The target was the DUF2249 domain-containing protein from Betaproteobacteria, possibly one domain of it: MNATTIDRIVVPTVPREQRHATIFARFDALAVGGAFEILNDHDPMPLYFQFDQLRAGQFTWDYLQRGPEEFLVRIGRTRAGAAAGAVENCGDDSTSGCACSGT

The starting binder was a nanobody (VHH): QVQLVESGGGLVQPGGSLRLSCVASGFTVRSAFMNWFRQAPGKEREFVAGVLDNSDSTYYADSVKGRFTVSRDDAKNTVYLQMNSLKPEDTGVYYCKRGGTSSNPDLWGQGTQVTVSS

Structure prediction before any mutation:
């Protein structure tokens, strides 16, 4: 045996400022049909809604473990054409596709 | 067989209120992430609010926080969006969405028009 290679990000080990970029870069590198996992110490609900804002129609979200201490989520990439109606251009005047909602 | 049907949109004056409904068929809303999106003319569809599966946890876009409330009625298999203190910039088509999983793809409703105008 070797350890089954799982494409997993252990979120608490990633500096807070880099978490968004690290996770979305991993997602964007997936082939259609591919997936990766995130392991977090809190329910990553805000991240789900960021995916829904930035990659709507392009991803799947499955809890593999849902607390109480560890949250393991599998994030998959679906076909790119399913992104019609995506919210990636929110805030056109702001020029960023990822931060259209105010804080 | 599996579908979402939105209703409750209409024309309303600034400061007014509307309640949108999203009735689901073919699956149980409590078992899914349920979200509201909106699309203004000439703009991209944007997230408005959502409620987690099997939970009362909710999340809102900053532009609607404090004015909109998402809720779920399990007995009616329906998700609601209560919209208060409406502004002209809230104008758009509002869509209900079931979040996708590896087993169940994203499902969108057809939308309901909300117009906030004097």
């Amino acid at each position: 045996m070797n350890a089954t290679t799982i494409d997993r990000i252990v979120v608490p080990t990633v500096p807070r400022e880099q978490r968004h970029a690290t996770i979305f870069a991993r997602f964007d590198a997936l082939a259609v049909g591919g997936a990766f996992e995130i392991l977090n110490d809190h329910d990553p609900m805000p991240l789900y809604f960021q995916f829904d804002q930035l990659r709507a129609g392009q991803f799947t979200w499955d809890y593999l473990q849902r607390g109480p201490e560890e949250f393991l989520v599998r994030i998959g990439r679906t076909r790119a054409g399913a992104a019609a109606g995506a919210v990636e251009n929110c805030g056109d005047d702001s020029t960023s596709g990822c931060a259209c909602s105010g804080t | 067989q599996v579908q979402l049907v939105e209703s409750g949109g209409g024309l309303v004056q600034p400061g007014g209120s509307l309640r949108l409904s999203c009735v689901a068929s073919g699956f149980t809303v409590r078992s899914a992430f349920m979200n509201w999106f909106r699309q203004a003319p000439g703009k991209e569809r944007e997230f408005v609010a959502g409620v987690l599966d099997n939970s009362d946890s909710t999340y809102y876009a900053d532009s609607v926080k404090g004015r909109f409330t998402v809720s779920r009625d399990d007995a009616k298999n329906t998700v609601y969006l209560q919209m208060n203190s409406l502004k002209p910039e809230d104008t758009g088509v509002y869509y209900c969405k079931r979040g996708g999983t590896s087993s169940n793809p994203d499902l969108w409703g057809q939308g309901t028009q909300v117009t906030v105008s004097s």

The target site spanned helical residues M45, P46, Y48, F49, D52 and Q53, strand residues F59 to Y63 and R66, and loop residues D43, A56 and G57. The nanobody met it with all three CDRs and with framework residues F37 and F47, while its K97 formed a salt bridge with target D52. Numbering runs sequentially along each chain, without an antibody scheme.

Every structure here was predicted, and every outcome was computed from those models rather than measured. Each mutant was built on, and compared with, the best design so far, called the incumbent.

## Mutant 1

L52->N/T101->I underperformed the starting design in silico. In CDR2, L52 had rested against target M45 and F49, while T101 in CDR3 had only grazed the target strand at T60 to D62. The mutant could not be placed reliably, so neither replacement could be singled out.

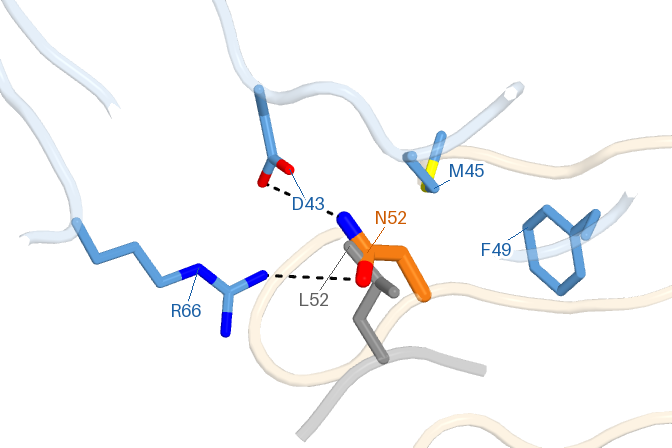
L52->N beside target D43, M45, F49 and R66, with the old side chain gray, the new one orange and target residues blue. In every panel, a dashed line is a polar contact in that particular model; some don't hold up in repeat predictions, and the text doesn't count them.

## Mutant 2

L52->A came out far ahead in the prediction and became the incumbent. Alanine still touched target M45 and F49, but the pose shifted: binder F33 reached target F49, and binder D53 gained a backbone hydrogen bond with target R66. The smaller side chain probably let the nanobody settle more snugly while keeping this contact nonpolar.

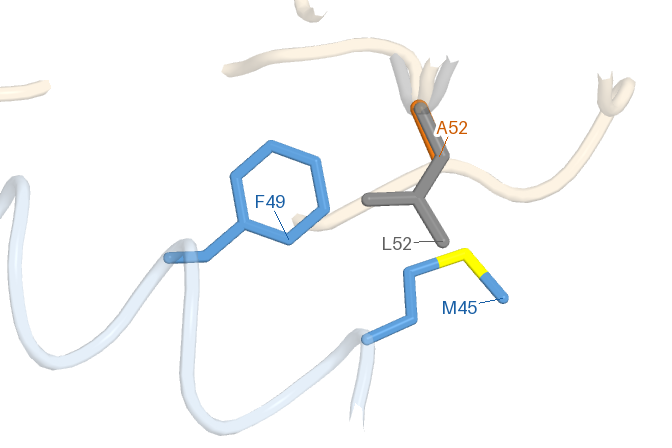
L52->A near target M45 and F49, with the old binder laid onto the new pose.

## Mutant 3

With G50->A, the modelled interface deteriorated sharply. This CDR2 glycine had only brushed target F49, and alanine packed against it. However, binder N35 lost its hydrogen bonds to target Y48 and D52, and binder D106 lost its bond to target G57. Even a methyl group seemed to crowd this spot.

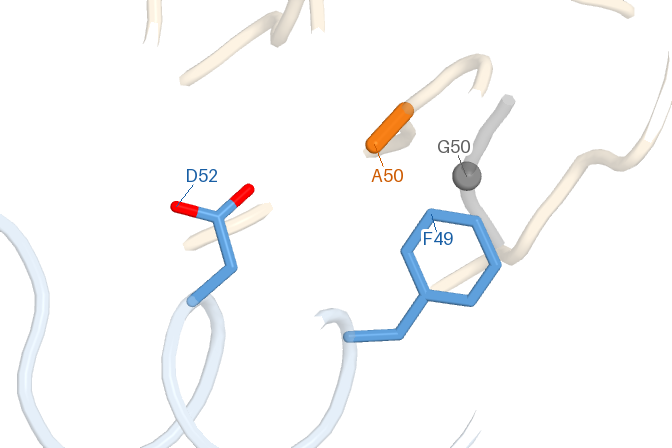
G50->A with target F49 and D52.

## Mutant 4

D106->Y fell far behind in the prediction. The CDR3 aspartate had hydrogen-bonded to the backbone of target G57, whereas tyrosine merely lay against that residue. Binder F47 also lost contact with target D52. A bulky ring was apparently a poor substitute for a small polar group beside this loop.

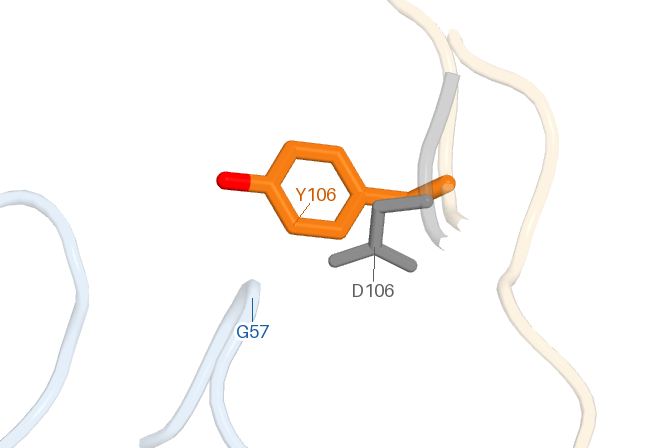
D106->Y beside target G57.

## Mutant 5

S55->T/G100->F underperformed by a wide margin in silico. CDR2 position 55 stayed peripheral, grazing target R66 instead of M45. In CDR3, G100 had formed a backbone-to-backbone hydrogen bond with target W61; phenylalanine instead packed against target F59, T60 and T78. Binder F47 lost contact with target D52. Losing the backbone pairing may have mattered, although the replacements were not separated.

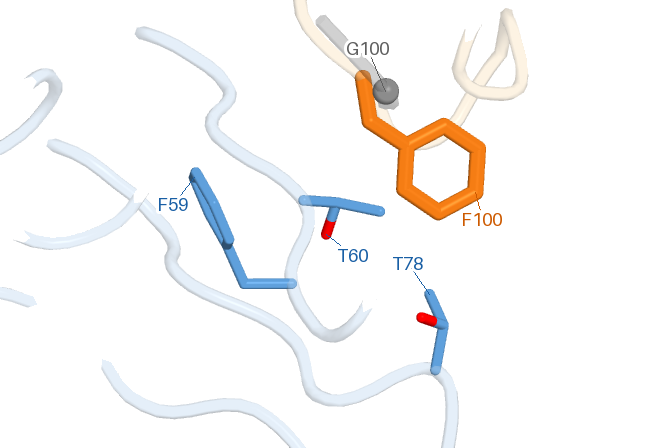
G100->F among target F59, T60 and T78.

## Mutant 6

S102->F left the modelled interface about level, and the incumbent stayed. The CDR3 serine had hydrogen-bonded to target D62 through both backbone and side chain. Phenylalanine kept the backbone bond and leaned on target R74, which perhaps offset the missing hydroxyl.

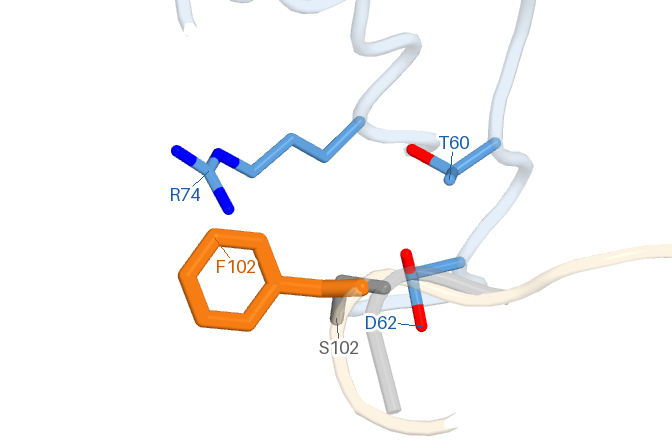
S102->F with target T60, D62 and R74.

## Mutant 7

S102->T performed much like the incumbent in silico and was not adopted. Threonine retained a hydroxyl and both hydrogen bonds to target D62, so its extra methyl group apparently made little difference.

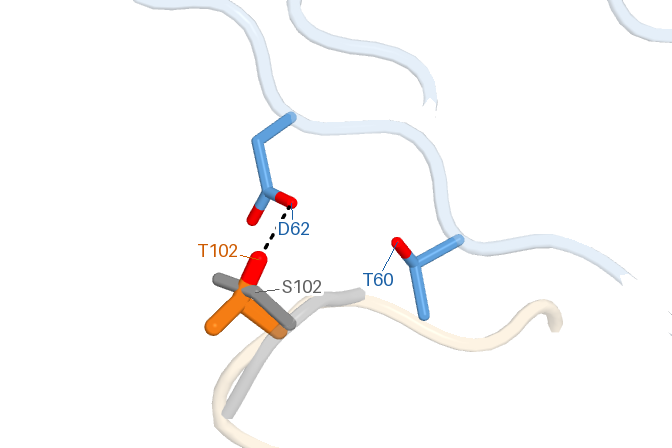
S102->T next to target T60 and D62.

## Mutant 8

D106->G came out behind in the prediction. Without a side chain, this position lost its hydrogen bond to target G57 and had no consistent target contact, and the pose shifted. Aspartate may have helped to position CDR3, which a flexible glycine would do less well.

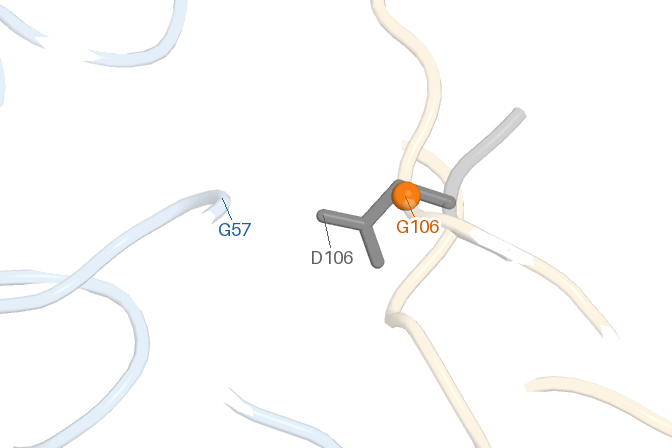
D106->G near target G57.

## Mutant 9

T101->L/S102->D made the modelled interface much worse, and no dependable pose emerged. T101 had skimmed the target strand, and S102 had bonded to target D62. An aspartate beside that acidic residue could be repelled, but the leucine might equally have been responsible.

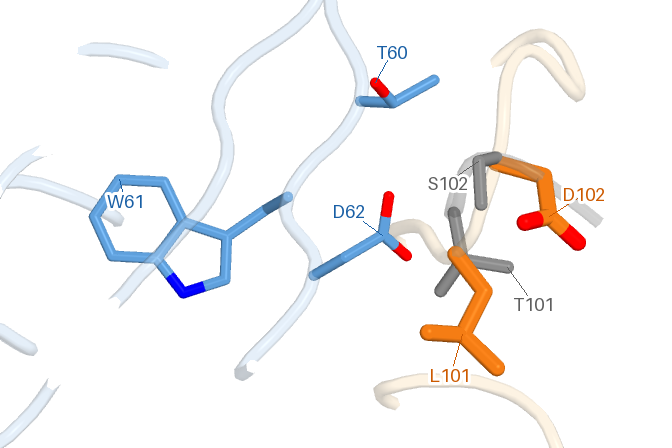
T101->L/S102->D alongside target T60, W61 and D62.

## Mutant 10

D106->M underperformed in silico. Methionine touched target G57 without reproducing aspartate's hydrogen bond. Binder D53 gained contact with target Y63, but binder F47 lost target D52 and binder A52 lost target F49. As with tyrosine, packing at position 106 seemed not to replace a short polar side chain.

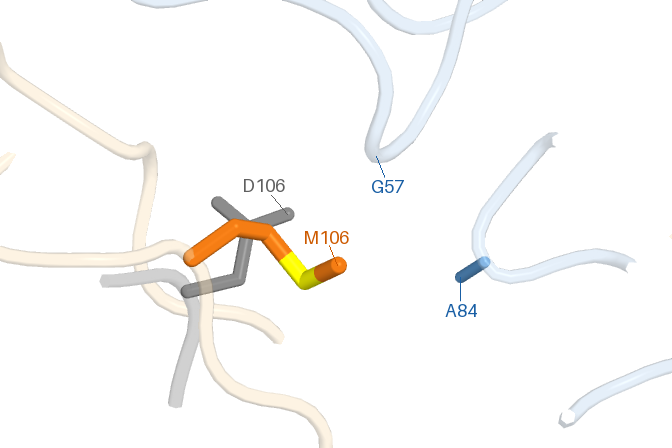
D106->M with target G57 and A84.

## Mutant 11

For N35->R/V51->T, the prediction was far poorer than for the incumbent. N35 in CDR1 had hydrogen-bonded to target Y48 and D52, while V51 in CDR2 had scarcely reached target F49. Arginine might suit an aspartate in charge yet be too long for this space, but with two replacements and no reliable pose, that remained a guess.

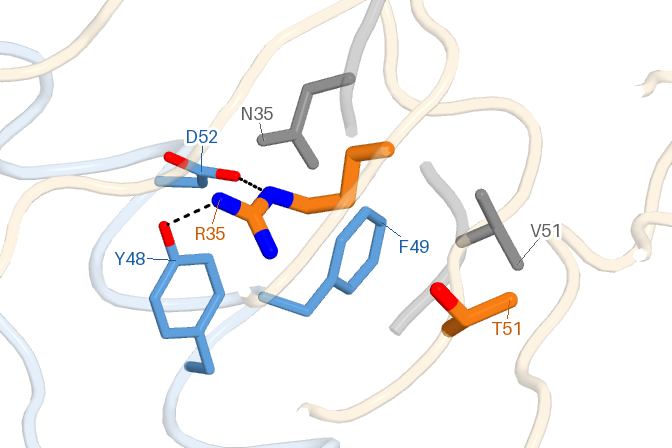
N35->R/V51->T near target Y48, F49 and D52.

## Mutant 12

T101->M came out well behind in the prediction. Like threonine, methionine made only glancing contact with target W61 and D62. Yet the pose shifted, and binder D53 lost its backbone bond with target R66, as did binder D106 its bond to target G57. Threonine may have mattered more for the shape of CDR3 than for direct contact.

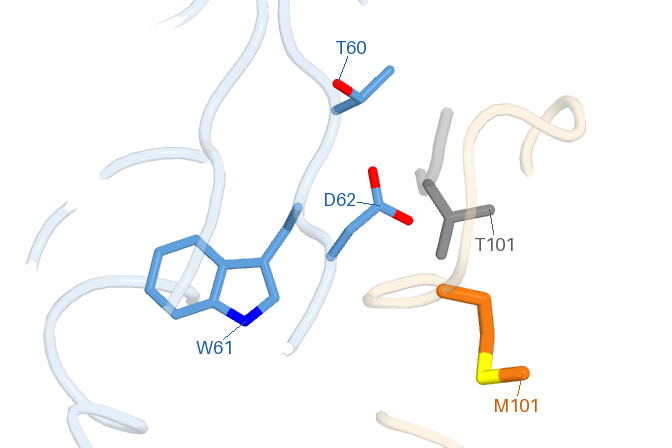
T101->M beside target T60, W61 and D62.

## Mutant 13

The modelled interface deteriorated greatly with G99->I, which gave no trustworthy pose. This CDR3 glycine had lain just within reach of target Y48. A branched side chain may have lacked room, or prevented a backbone conformation that glycine allowed.

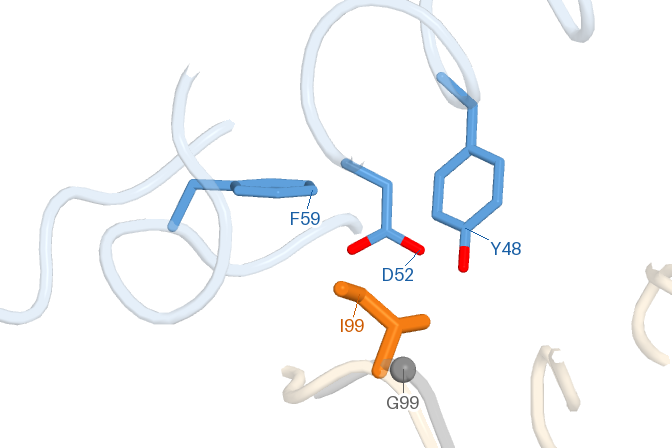
G99->I with target Y48, D52 and F59.

## Mutant 14

D53->S outperformed the incumbent in silico and replaced it. Serine exchanged the CDR2 salt bridge with target R66 for a hydrogen bond and kept the backbone bond. Binder Y59 gained a hydrogen bond to target Q53, while binder D106 lost its bond to target G57. A small neutral partner appeared sufficient for target R66, and the G57 bond alone could not explain the earlier preference for aspartate at 106.

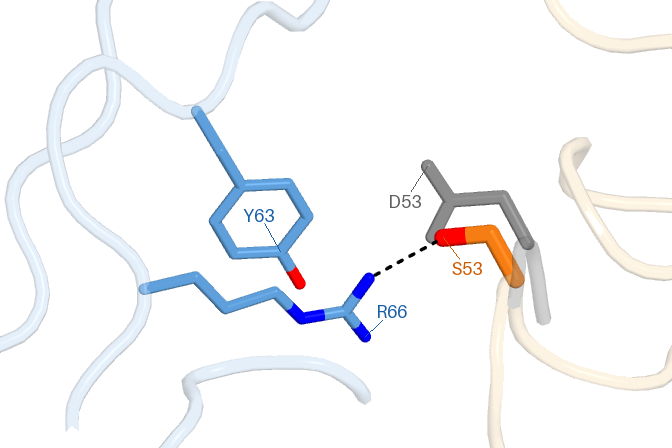
D53->S near target Y63 and R66.

## Mutant 15

T101->I, now on its own, underperformed severely in silico. Threonine's light contact with the target strand vanished and the pose moved. Binder G100 gained a backbone hydrogen bond with target Y48, but binder N35 and Y59 lost their bonds to target Y48 and Q53, and binder F47 left target D52. Since isoleucine is also beta-branched, threonine's hydroxyl or smaller size was probably what suited the loop.

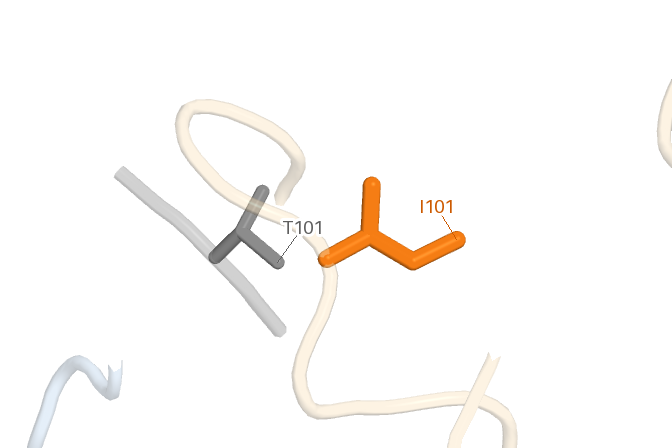
T101->I, with the old binder laid onto the new pose and no target residue close enough to draw.

## Mutant 16

G100->L trailed the incumbent badly in the prediction. Leucine kept the backbone pairing with target W61 and added packing against target T60, while binder Y59 lost its bond to target Q53. These contacts hardly explained so large a decline; the loop may have needed glycine's conformational freedom.

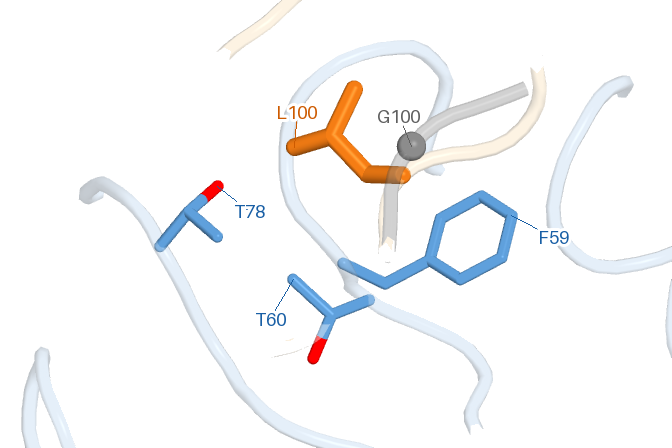
G100->L beside target F59, T60 and T78.

## Mutant 17

With F33->Y/S57->W, the modelled interface improved, and both replacements were carried forward. In CDR1, tyrosine kept phenylalanine's packing against target Y48, F49 and Y63, gave up target M45, and added a hydrogen bond to target Y63. In CDR2, serine had touched only target M45, whereas tryptophan covered M45, P46 and F49. Binder S55 and Y59 lost contact with target M45 and P46, respectively. A broad ring plausibly suited this nonpolar patch, but either replacement could have supplied the gain.

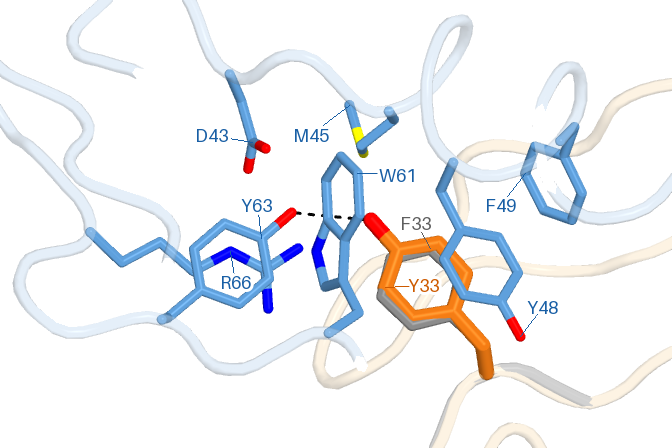
F33->Y among target residues including M45, Y48, F49 and Y63, with the old binder laid onto the new pose.

## Mutant 18

S53->E/G100->L came out far behind in the prediction, with a shifted pose. Glutamate replaced serine's hydrogen bonds to target R66 with a salt bridge and packed against target Y63 and R66. Leucine again touched target T60 and kept the backbone pairing with target W61. Because G100->L had already done poorly alone, this said little about glutamate.

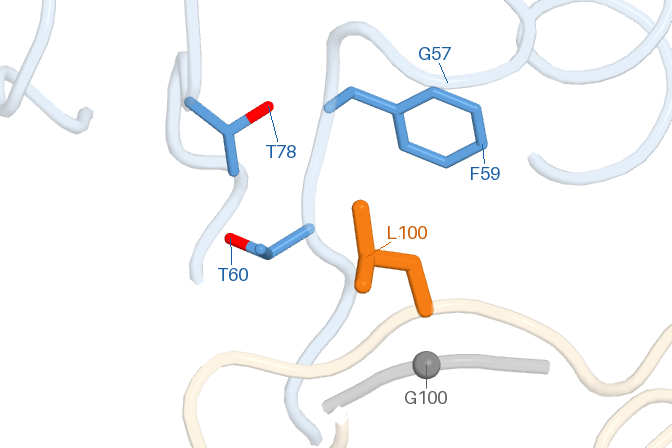
G100->L with target G57, F59, T60 and T78.

## Mutant 19

G50->L/S102->L greatly underperformed in silico and could not be positioned with confidence. G50 had sat at the edge of target F49, and S102 had bonded to target D62. Position 50 was the likelier cause, since even alanine had done poorly there while position 102 had accepted phenylalanine, but neither leucine was tested alone.

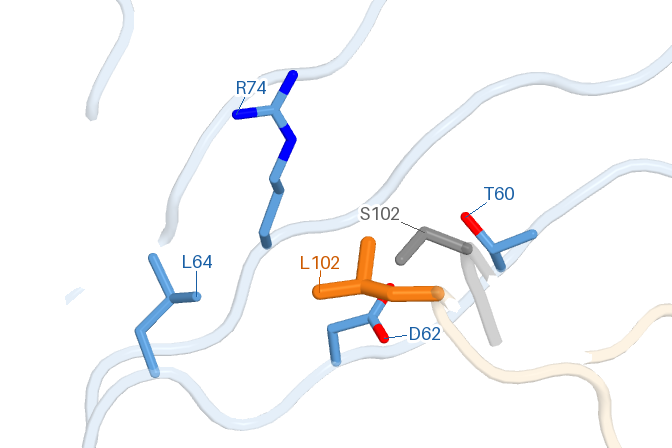
S102->L near target T60, D62, L64 and R74, with the mutant laid onto the earlier design's pose.

## What the predictions favor

The best design overall was mutant 17, carrying F33->Y/L52->A/D53->S/S57->W. It had a confidently modelled interface and came out far ahead of the start in the prediction.

Its sequence was: QVQLVESGGGLVQPGGSLRLSCVASGFTVRSAYMNWFRQAPGKEREFVAGVASNSDWTYYADSVKGRFTVSRDDAKNTVYLQMNSLKPEDTGVYYCKRGGTSSNPDLWGQGTQVTVSS

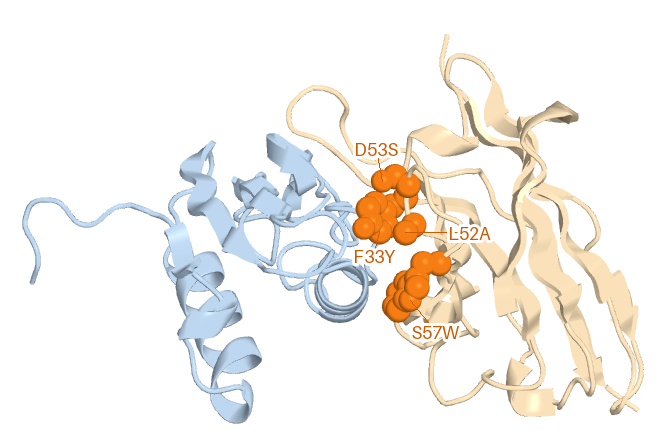
The final complex, with the target pale blue, the binder pale orange and side chains that differ from the start as orange spheres.

On the target's helical patch around M45, P46, Y48 and F49, the predictions favored aromatic cover from binder Y33 and W57, tested only as a pair, with a small alanine at binder position 52. Binder F37, F47 and Y59 added further packing and were never varied. Target D52 was met by a hydrogen bond from binder N35 and a salt bridge from binder K97, while target R66 was better served by serine than aspartate at binder position 53.

Along the target strand, the models favored backbone hydrogen bonds from binder G100 to target W61 and from binder position 102 to target D62. Serine, threonine and phenylalanine served about equally at 102.

The predictions argued against adding side chains at binder G50, G99 or G100, putting larger nonpolar residues at binder T101, or exchanging binder D106 for tyrosine, methionine or glycine. Several of these positions hardly touched the target, yet they appeared to provide the room and loop shape on which the other contacts depended.